# A nanobody against a helical face of ribosomal protein uL22

An aspartate on a helix of large ribosomal subunit protein uL22 forms hydrogen bonds with both backbone and side-chain atoms of the starting nanobody. Around it lie nonpolar helical surface and a short, acidic loop. Every gain, loss and neutral effect described here is a computational estimate, and the structures are likewise modelled rather than measured.

Target sequence: METKAKLKYARISPRKVRRVTDVIKGKKAGDAMINLEFLPHRGSKIVAKILKSAMANAEQKKVADPESMKVSGVFVDQGPTMKRMKPRAMGRADTIRKRSSHITVILEE

Starting nanobody: QVQLVESGGGVVQTGDSLMLSCTVSGHPLSAYYMGWFRQTPRKQREFVAAISLFLERTIYGNSVKGRFTVSRDNAKNMVYLRMNSLKPEDTAVYFCAVSTRSSGGGLRVEDVLYWGQGTQVTVSS

Structure prediction before any mutation:
């Protein structure tokens, strides 16, 4: 049995998300949730929400024990990058890049 | 060290209500369910009720369904068992338990990672 959850357009860069997702791949879903609770990164909260959604999807498919499923896949794809202008003194402007990510979490029995 | 400490047991009359509580200390890995078993002399431990950690799913044994409610306080790391409409058949030592998984409609004794010491509940006629 395999289940997944995906979040598109997460307002976080792929690099920052991968810092978190590397910690959870291969772990039991419940252990991954515990580990994410203690990581101080904004990405940890985002990934935890996706992981919880994947466990809820498994429950809907009648998996008796979603917490014991293995995190078999975590995929982070680059989403759109938005440019914003930040005014500076003397008529200058900086470009600020707002990166995004598409994040997929896969659970397997 | 992981320790489970039960409280709230006692002697009550048929039809009364009672609430048990269990404090879980430490941070047990692979502990995804918290719940309750009970045991009478010369019998095996019987599953009573459980709640899952992250999805907060509740599971009840058939003999207590509709009368007992399991709940959890995440901030205090406590699990509760509210027992209503108590019967003499509910007389037992009640054990708090932390388990790695559920199976079919309850927790199994072999999946329990940690047990409490137990608290006696006696229901008089």
């Amino acid at each position: 049995m395999e289940t997944k959850a995906k979040l598109k357009y997460a307002r976080i860069s792929p690099r920052k998300v991968r810092r978190v997702t590397d910690v959870i791949k291969g772990k039991k879903a419940g252990d991954a949730m515990i580990n994410l609770e203690f990581l101080p990164h904004r990405g940890s909260k985002i990934v935890a929400k996706i992981l919880k959604s994947a466990m809820a999807n498994a429950e809907q498919k009648k998996v008796a024990d979603p917490e014991s499923m293995k995190v078999s896949g975590v995929f982070v794809d680059q989403g759109p990058t938005m440019k914003r202008m930040k005014p500076r003194a003397m008529g200058r402007a900086d470009t600020i890049r707002k990166r995004s990510s598409h994040i997929t979490v896969i659970l397997e029995e | 060290q992981v320790q489970l400490v039960e409280s709230g047991g006692g002697v009550v009359q048929t039809g009364d209500s009672l609430m048990l509580s269990c404090t879980v200390s430490g941070h047990p890995l692979s502990a995804y369910y918290m719940g309750w078993f009970r045991q009478t002399p010369r019998k095996q431990r019987e599953f009573v009720a459980a709640i899952s950690l992250f999805l907060e799913r509740t599971i009840y044994g058939n003999s207590v369904k509709g009368r007992f409610t399991v709940s959890r306080d995440n901030a205090k790391n406590m699990v509760y068992l509210r027992m209503n409409s108590l019967k003499p058949e509910d007389t037992a030592v009640y054990f708090c338990a932390v388990s790695t998984r559920s199976s079919g409609g309850g927790l199994r004794v072999e999946d329990v990672l940690y047990w409490g010491q137990g608290t006696q509940v006696t229901v008089s006629s």

Numbering is sequential along each chain, not by an antibody scheme. In the binder's CDR1, S30 and Y32 engage that aspartate, target D31. CDR2 lays F54, L55 and R57 across the helices, while binder Y33 and S102 reach the loop at target A64 and D65. Each round mutates the parent sequence, the best nanobody so far, which is replaced only where stated.

## CDR3 and the target loop

Round 1 makes G104->D at a CDR3 position without steady target contact. The mutation is predicted to be neutral. The aspartate also finds no lasting partner, which probably explains why its charge matters little.

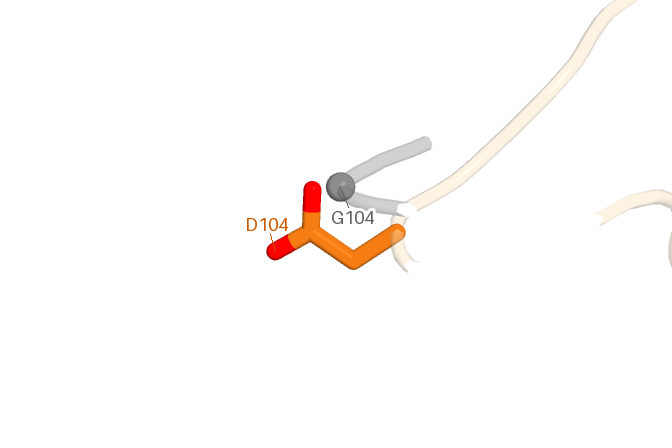
G104->D, with the old residue gray and the new one orange; target residues, blue in close-ups, are too distant to appear. Dashes in these pictures mark polar contacts in a single prediction; the text goes by what most predictions agree on, which may be fewer bonds.

In round 2, S102->V replaces a CDR3 serine that hydrogen-bonds to the backbone of target A64. It is predicted to be tolerated, without gain. Valine rests against target D65 instead, so packing may offset the lost bond.

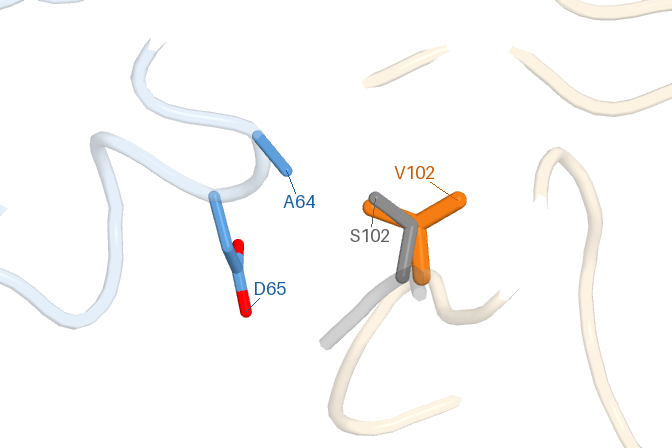
S102->V beside target A64 and D65.

## CDR1, CDR2 and the target helices

Round 3 combines L29->I, S30->I and Y32->F in CDR1 with S52->L in CDR2. Binder L29 grazes target D31, and binder S52 grazes target E67. S30 and Y32 both bond to D31, and the tyrosine also lies against target K28, G30 and E67. The set is predicted to be strongly damaging, and the nanobody cannot be placed reliably. Loss of the tyrosine hydroxyl may contribute, but no mutation is isolated.

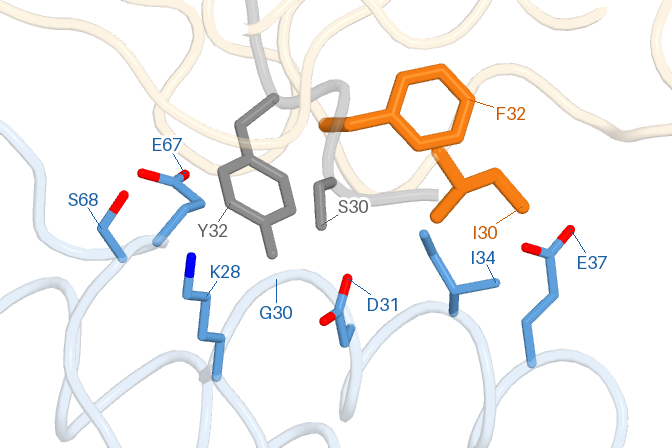
Y32->F and S30->I near target K28, G30, D31 and E67.

Round 4 pairs Y32->S, at the same D31 contact, with L55->G, which replaces a leucine nestled among target K52, M55, A56, E59 and P66. The predicted effect is severely deleterious, with no dependable binding geometry. Shrinking both side chains plausibly strips away too much packing surface.

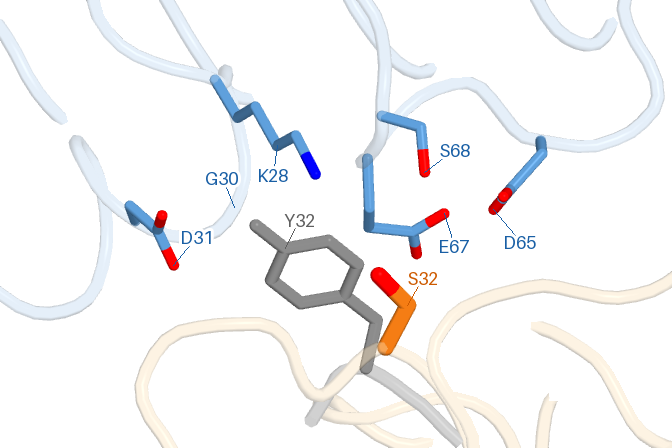
Y32->S laid onto the parent's pose, near target K28, G30, D31 and E67.

Round 5 tests S30->G, where the binder's backbone bonds to target D31. The change is predicted to be neutral. Glycine keeps the bond, consistent with an interaction that needs no side chain.

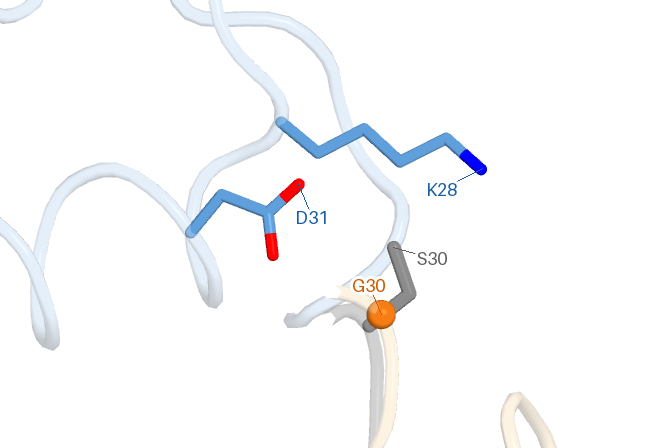
S30->G beside target K28 and D31.

Round 6 introduces F54->M and L55->F in CDR2. The original phenylalanine covers target G30, M33 and I34, and the leucine fills the patch around target M55 and P66. Together they are predicted to be highly damaging, leaving the complex poorly defined. Both replacements are hydrophobic, which suggests that shape also matters at one or both positions.

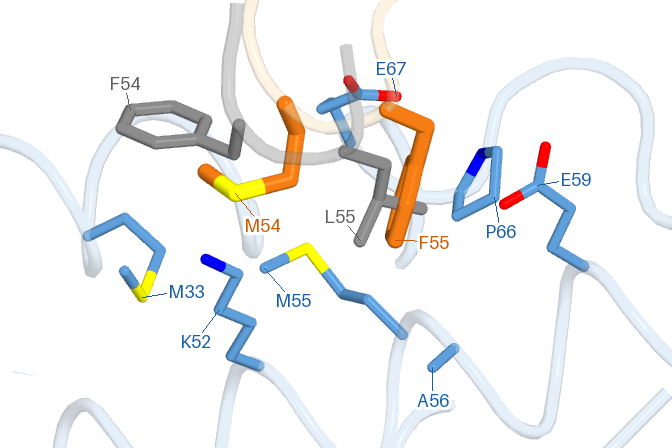
L55->F and F54->M near target M33, M55, E59 and P66.

In round 7, Y32->K alone replaces the ring that sits among target K28, G30, D31 and E67. It is predicted to be strongly deleterious, and no credible pose emerges. Although the nearby acids might seem to suit lysine, its flexible chain probably cannot reproduce the ring's packing and hydrogen-bond geometry.

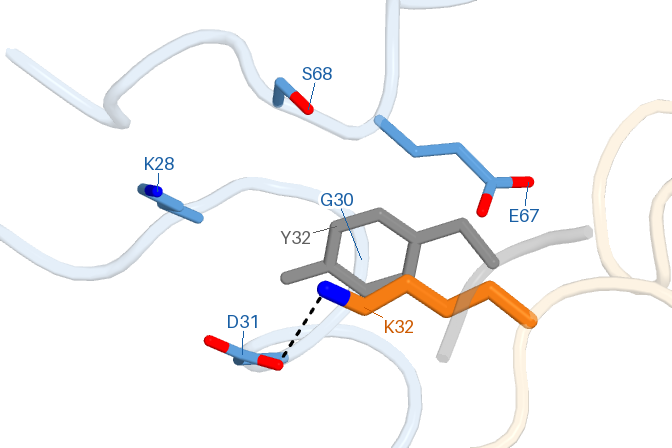
Y32->K among target K28, G30, D31 and E67.

## The interface rim and neighbouring contacts

Round 8 joins S30->G, at the backbone bond to target D31, with S99->G, at a CDR3 position lacking steady contact. The pair is predicted to be tolerated but brings no advantage. The bond persists and binder G99 stays unengaged, so the interface appears little altered.

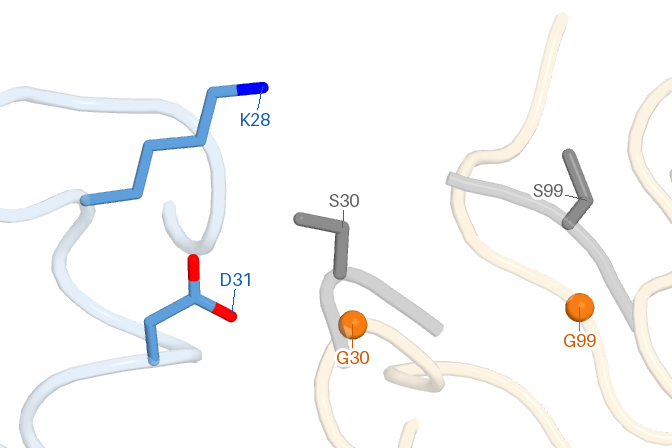
S30->G and S99->G, with target K28 and D31.

Round 9 combines L53->V in CDR2 with G104->D; neither original residue holds a stable target contact. The combination is predicted to be beneficial and becomes the parent sequence. The new residues also lack steady partners, so direct contacts do not explain the gain. Since G104->D alone is neutral, L53->V or its pairing with the aspartate is the likely source.

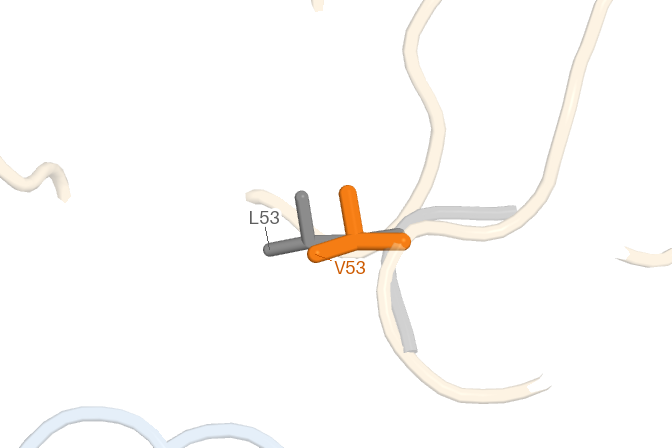
L53->V, with no target residue near enough to draw.

Round 10 makes H27->I, L29->Q, S30->N and L55->Q. In the new parent, H27 leans on target F38, L29 meets target D31 and I34, S30 keeps its backbone bond, and L55 contacts target M55, A56, E59 and P66. This variant is predicted to be severely damaging, and its placement is uncertain. Polar glutamines may suit the leucines' largely nonpolar surroundings poorly, though the individual effects cannot be separated.

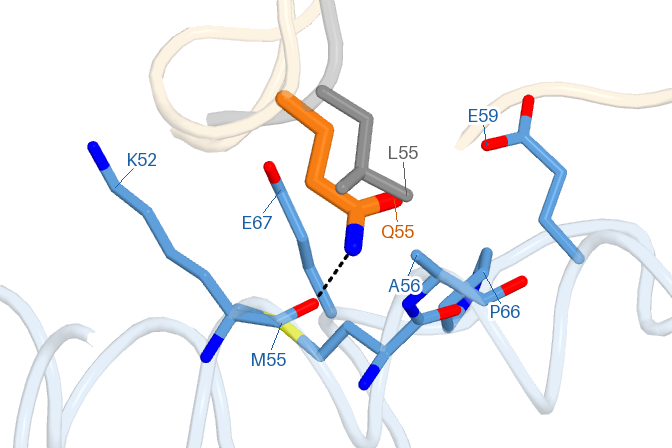
L55->Q near target M55, A56, E59 and P66.

In round 11, L29->I alters the contact with target D31 and I34, while R101->F replaces a CDR3 arginine that brushes target D65. The predicted result is strongly deleterious, without a trustworthy complex. Branching near the backbone could distort CDR1, or phenylalanine could be ill suited to the acidic loop.

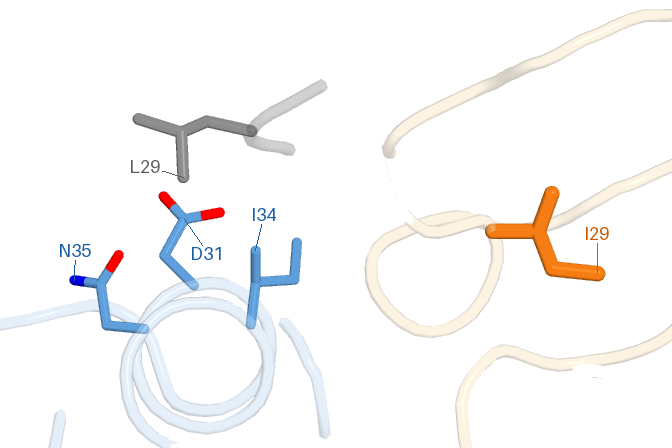
L29->I laid onto the parent's pose, beside target D31, I34 and N35.

## The contacts around target D31 and D65

Round 12 applies S30->G to the current parent, whose serine still bonds to target D31 through its backbone. The mutation is predicted to be advantageous and is carried forward. Glycine retains that bond, while binder S102 loses one to target D65, so the contacts offer no clear explanation. Given its earlier neutrality, glycine's flexibility may help only in the background containing binder V53 and D104.

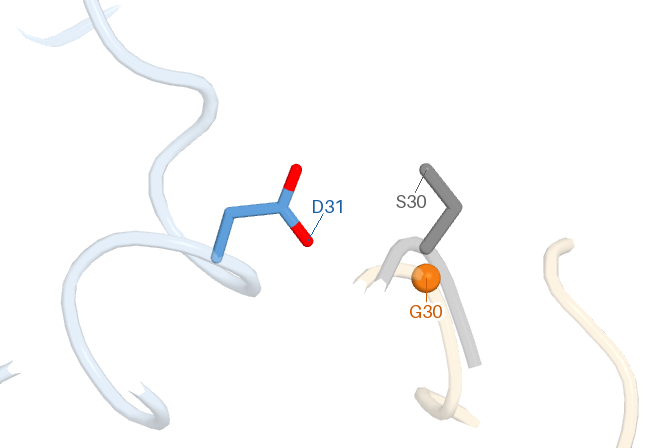
S30->G beside target D31.

Round 13 brings together Y32->H, E56->G, T100->S and S102->V. The tyrosine contacts target G30, D31 and E67, binder E56 in CDR2 has no steady partner, and binder T100 and S102 skim target D65. The set is predicted to be beneficial and becomes the parent sequence.

Histidine preserves the hydrogen bond to target D31 and the packing against target G30 and E67. Binder V102 settles against target D65, S100 lightly meets target D65 and S68, and G56 remains unengaged. Elsewhere, binder Y33 gains contact with target E67, F54 loses contact with target M55, and R57 loses its salt bridge to target E59. Histidine seems to fill tyrosine's role as a hydrogen-bonding ring, but no single mutation can claim the gain.

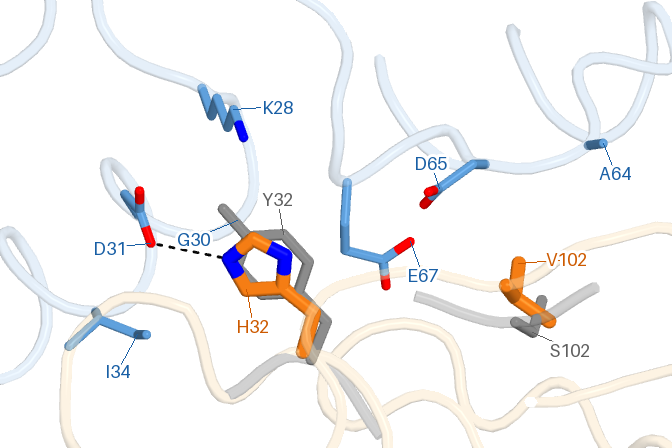
Y32->H and S102->V with target G30, D31, D65 and E67.

Round 14 makes G30->P, V53->S, S100->T and R101->G. Binder G30 bonds to target D31, V53 grazes target E67, and S100 and R101 lightly touch target D65 and S68. These mutations are predicted to be highly deleterious, with no settled binding mode. Proline restricts the backbone and lacks an amide hydrogen, so it may disrupt the D31 bond, although the other changes could contribute.

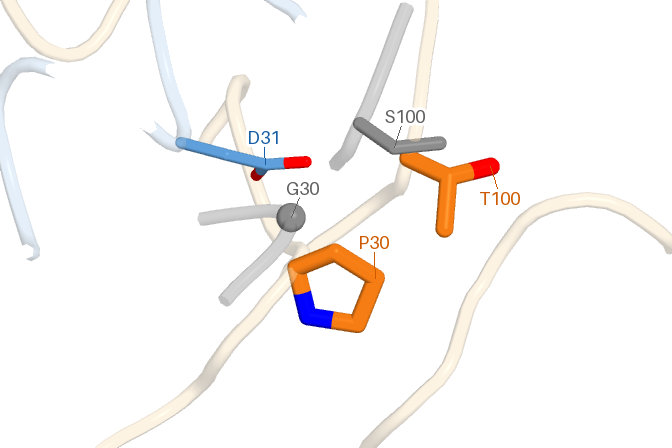
G30->P and S100->T, with target D31.

## The patch around target I34 and the acidic loop

Round 15 introduces L29->W, Y33->F, F54->L and R101->Y. Binder L29 lies against target D31 and I34, and F54 covers target G30, M33 and I34. Y33 bonds to target D65 and contacts target E67, while R101 skims target D65 and S68. The variant is predicted to be strongly damaging and cannot be positioned with confidence. Altered packing around I34 and loss of the Y33 hydroxyl are both plausible causes.

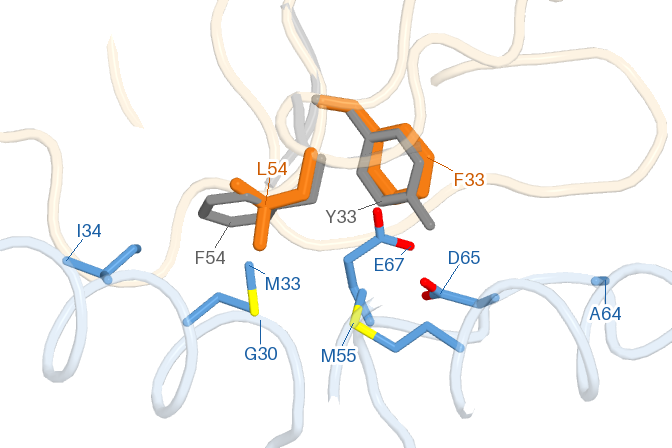
F54->L and Y33->F laid onto the parent's pose, near target M33, I34, D65 and E67.

In round 16, G30->Y changes the residue whose backbone bonds to target D31, and F54->Y changes the ring over target M33 and I34. The pair is predicted to be severely deleterious, yielding no reliable arrangement. Bulk at binder position 30 or a hydroxyl in the nonpolar patch could be responsible.

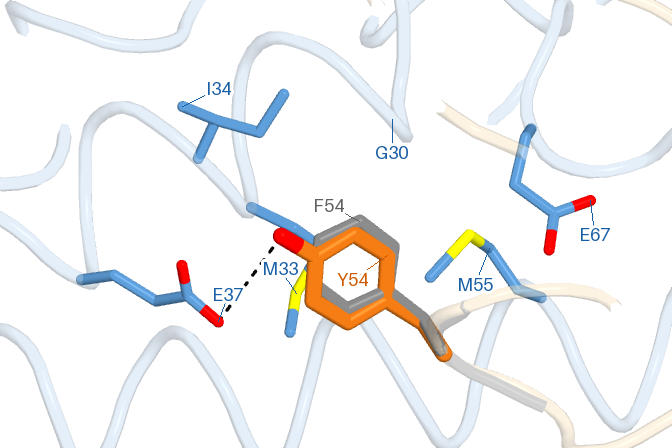
F54->Y near target G30, M33, I34 and M55.

Round 17 makes P28->N in CDR1 and V102->N in CDR3. The proline just reaches target I34, and the valine rests on target D65. The predicted effect is highly damaging, and the binding geometry is unresolved. Because binder position 102 accepts both serine and valine, loss of proline's constraint on CDR1 is a reasonable suspect, though it is not tested alone.

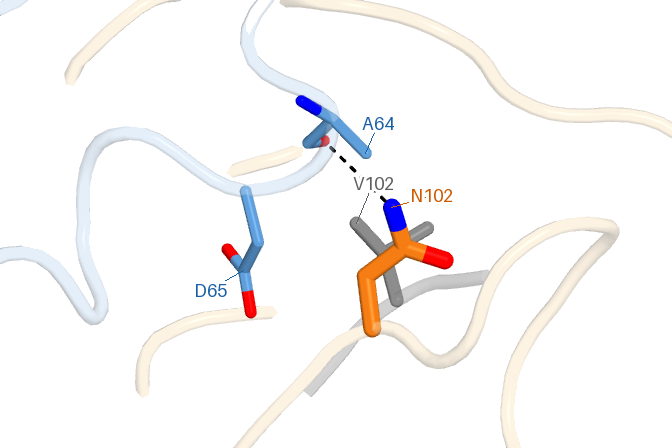
V102->N beside target A64 and D65.

## The whole interface

The best design is the round 13 variant, carrying S30->G, Y32->H, L53->V, E56->G, T100->S, S102->V and G104->D. Together these are predicted to be strongly advantageous over the start, and the modelled interface is moderately confident.

Final nanobody: QVQLVESGGGVVQTGDSLMLSCTVSGHPLGAHYMGWFRQTPRKQREFVAAISVFLGRTIYGNSVKGRFTVSRDNAKNMVYLRMNSLKPEDTAVYFCAVSSRVSDGGLRVEDVLYWGQGTQVTVSS

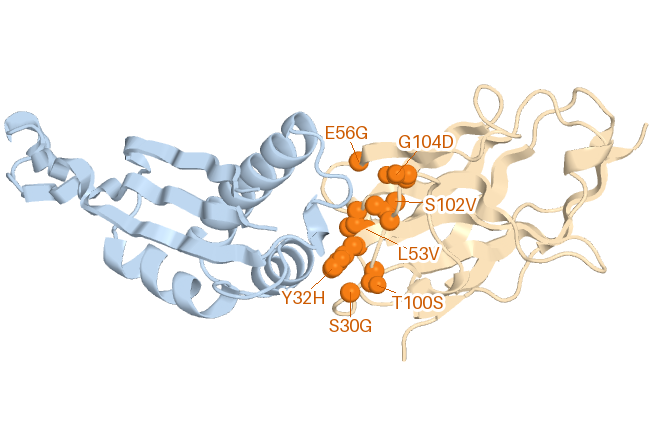
The final complex, with the target pale blue, the binder pale orange and side chains that differ from the start as orange spheres.

Around target D31, the predictions favor a small residue at binder position 30, preferably glycine in this background, and a hydrogen-bonding ring, histidine or tyrosine, at 32. Binder H27 and L29 extend this contact across target I34, with H27 also reaching target E37 and F38. The nonpolar helical surface appears to suit phenylalanine at binder position 54 and leucine at 55. At the target loop, the favored arrangement has binder Y33 bonding to D65, binder R57 bonding to the A64 backbone, and a compact valine or serine at 102.

The predictions argue most directly against lysine at binder position 32. With less certainty, because these mutations come in groups, they also disfavor proline or bulk at 30, removal of the polar groups at 32 and 33, and replacement of L29, F54 or L55, even by other hydrophobic residues.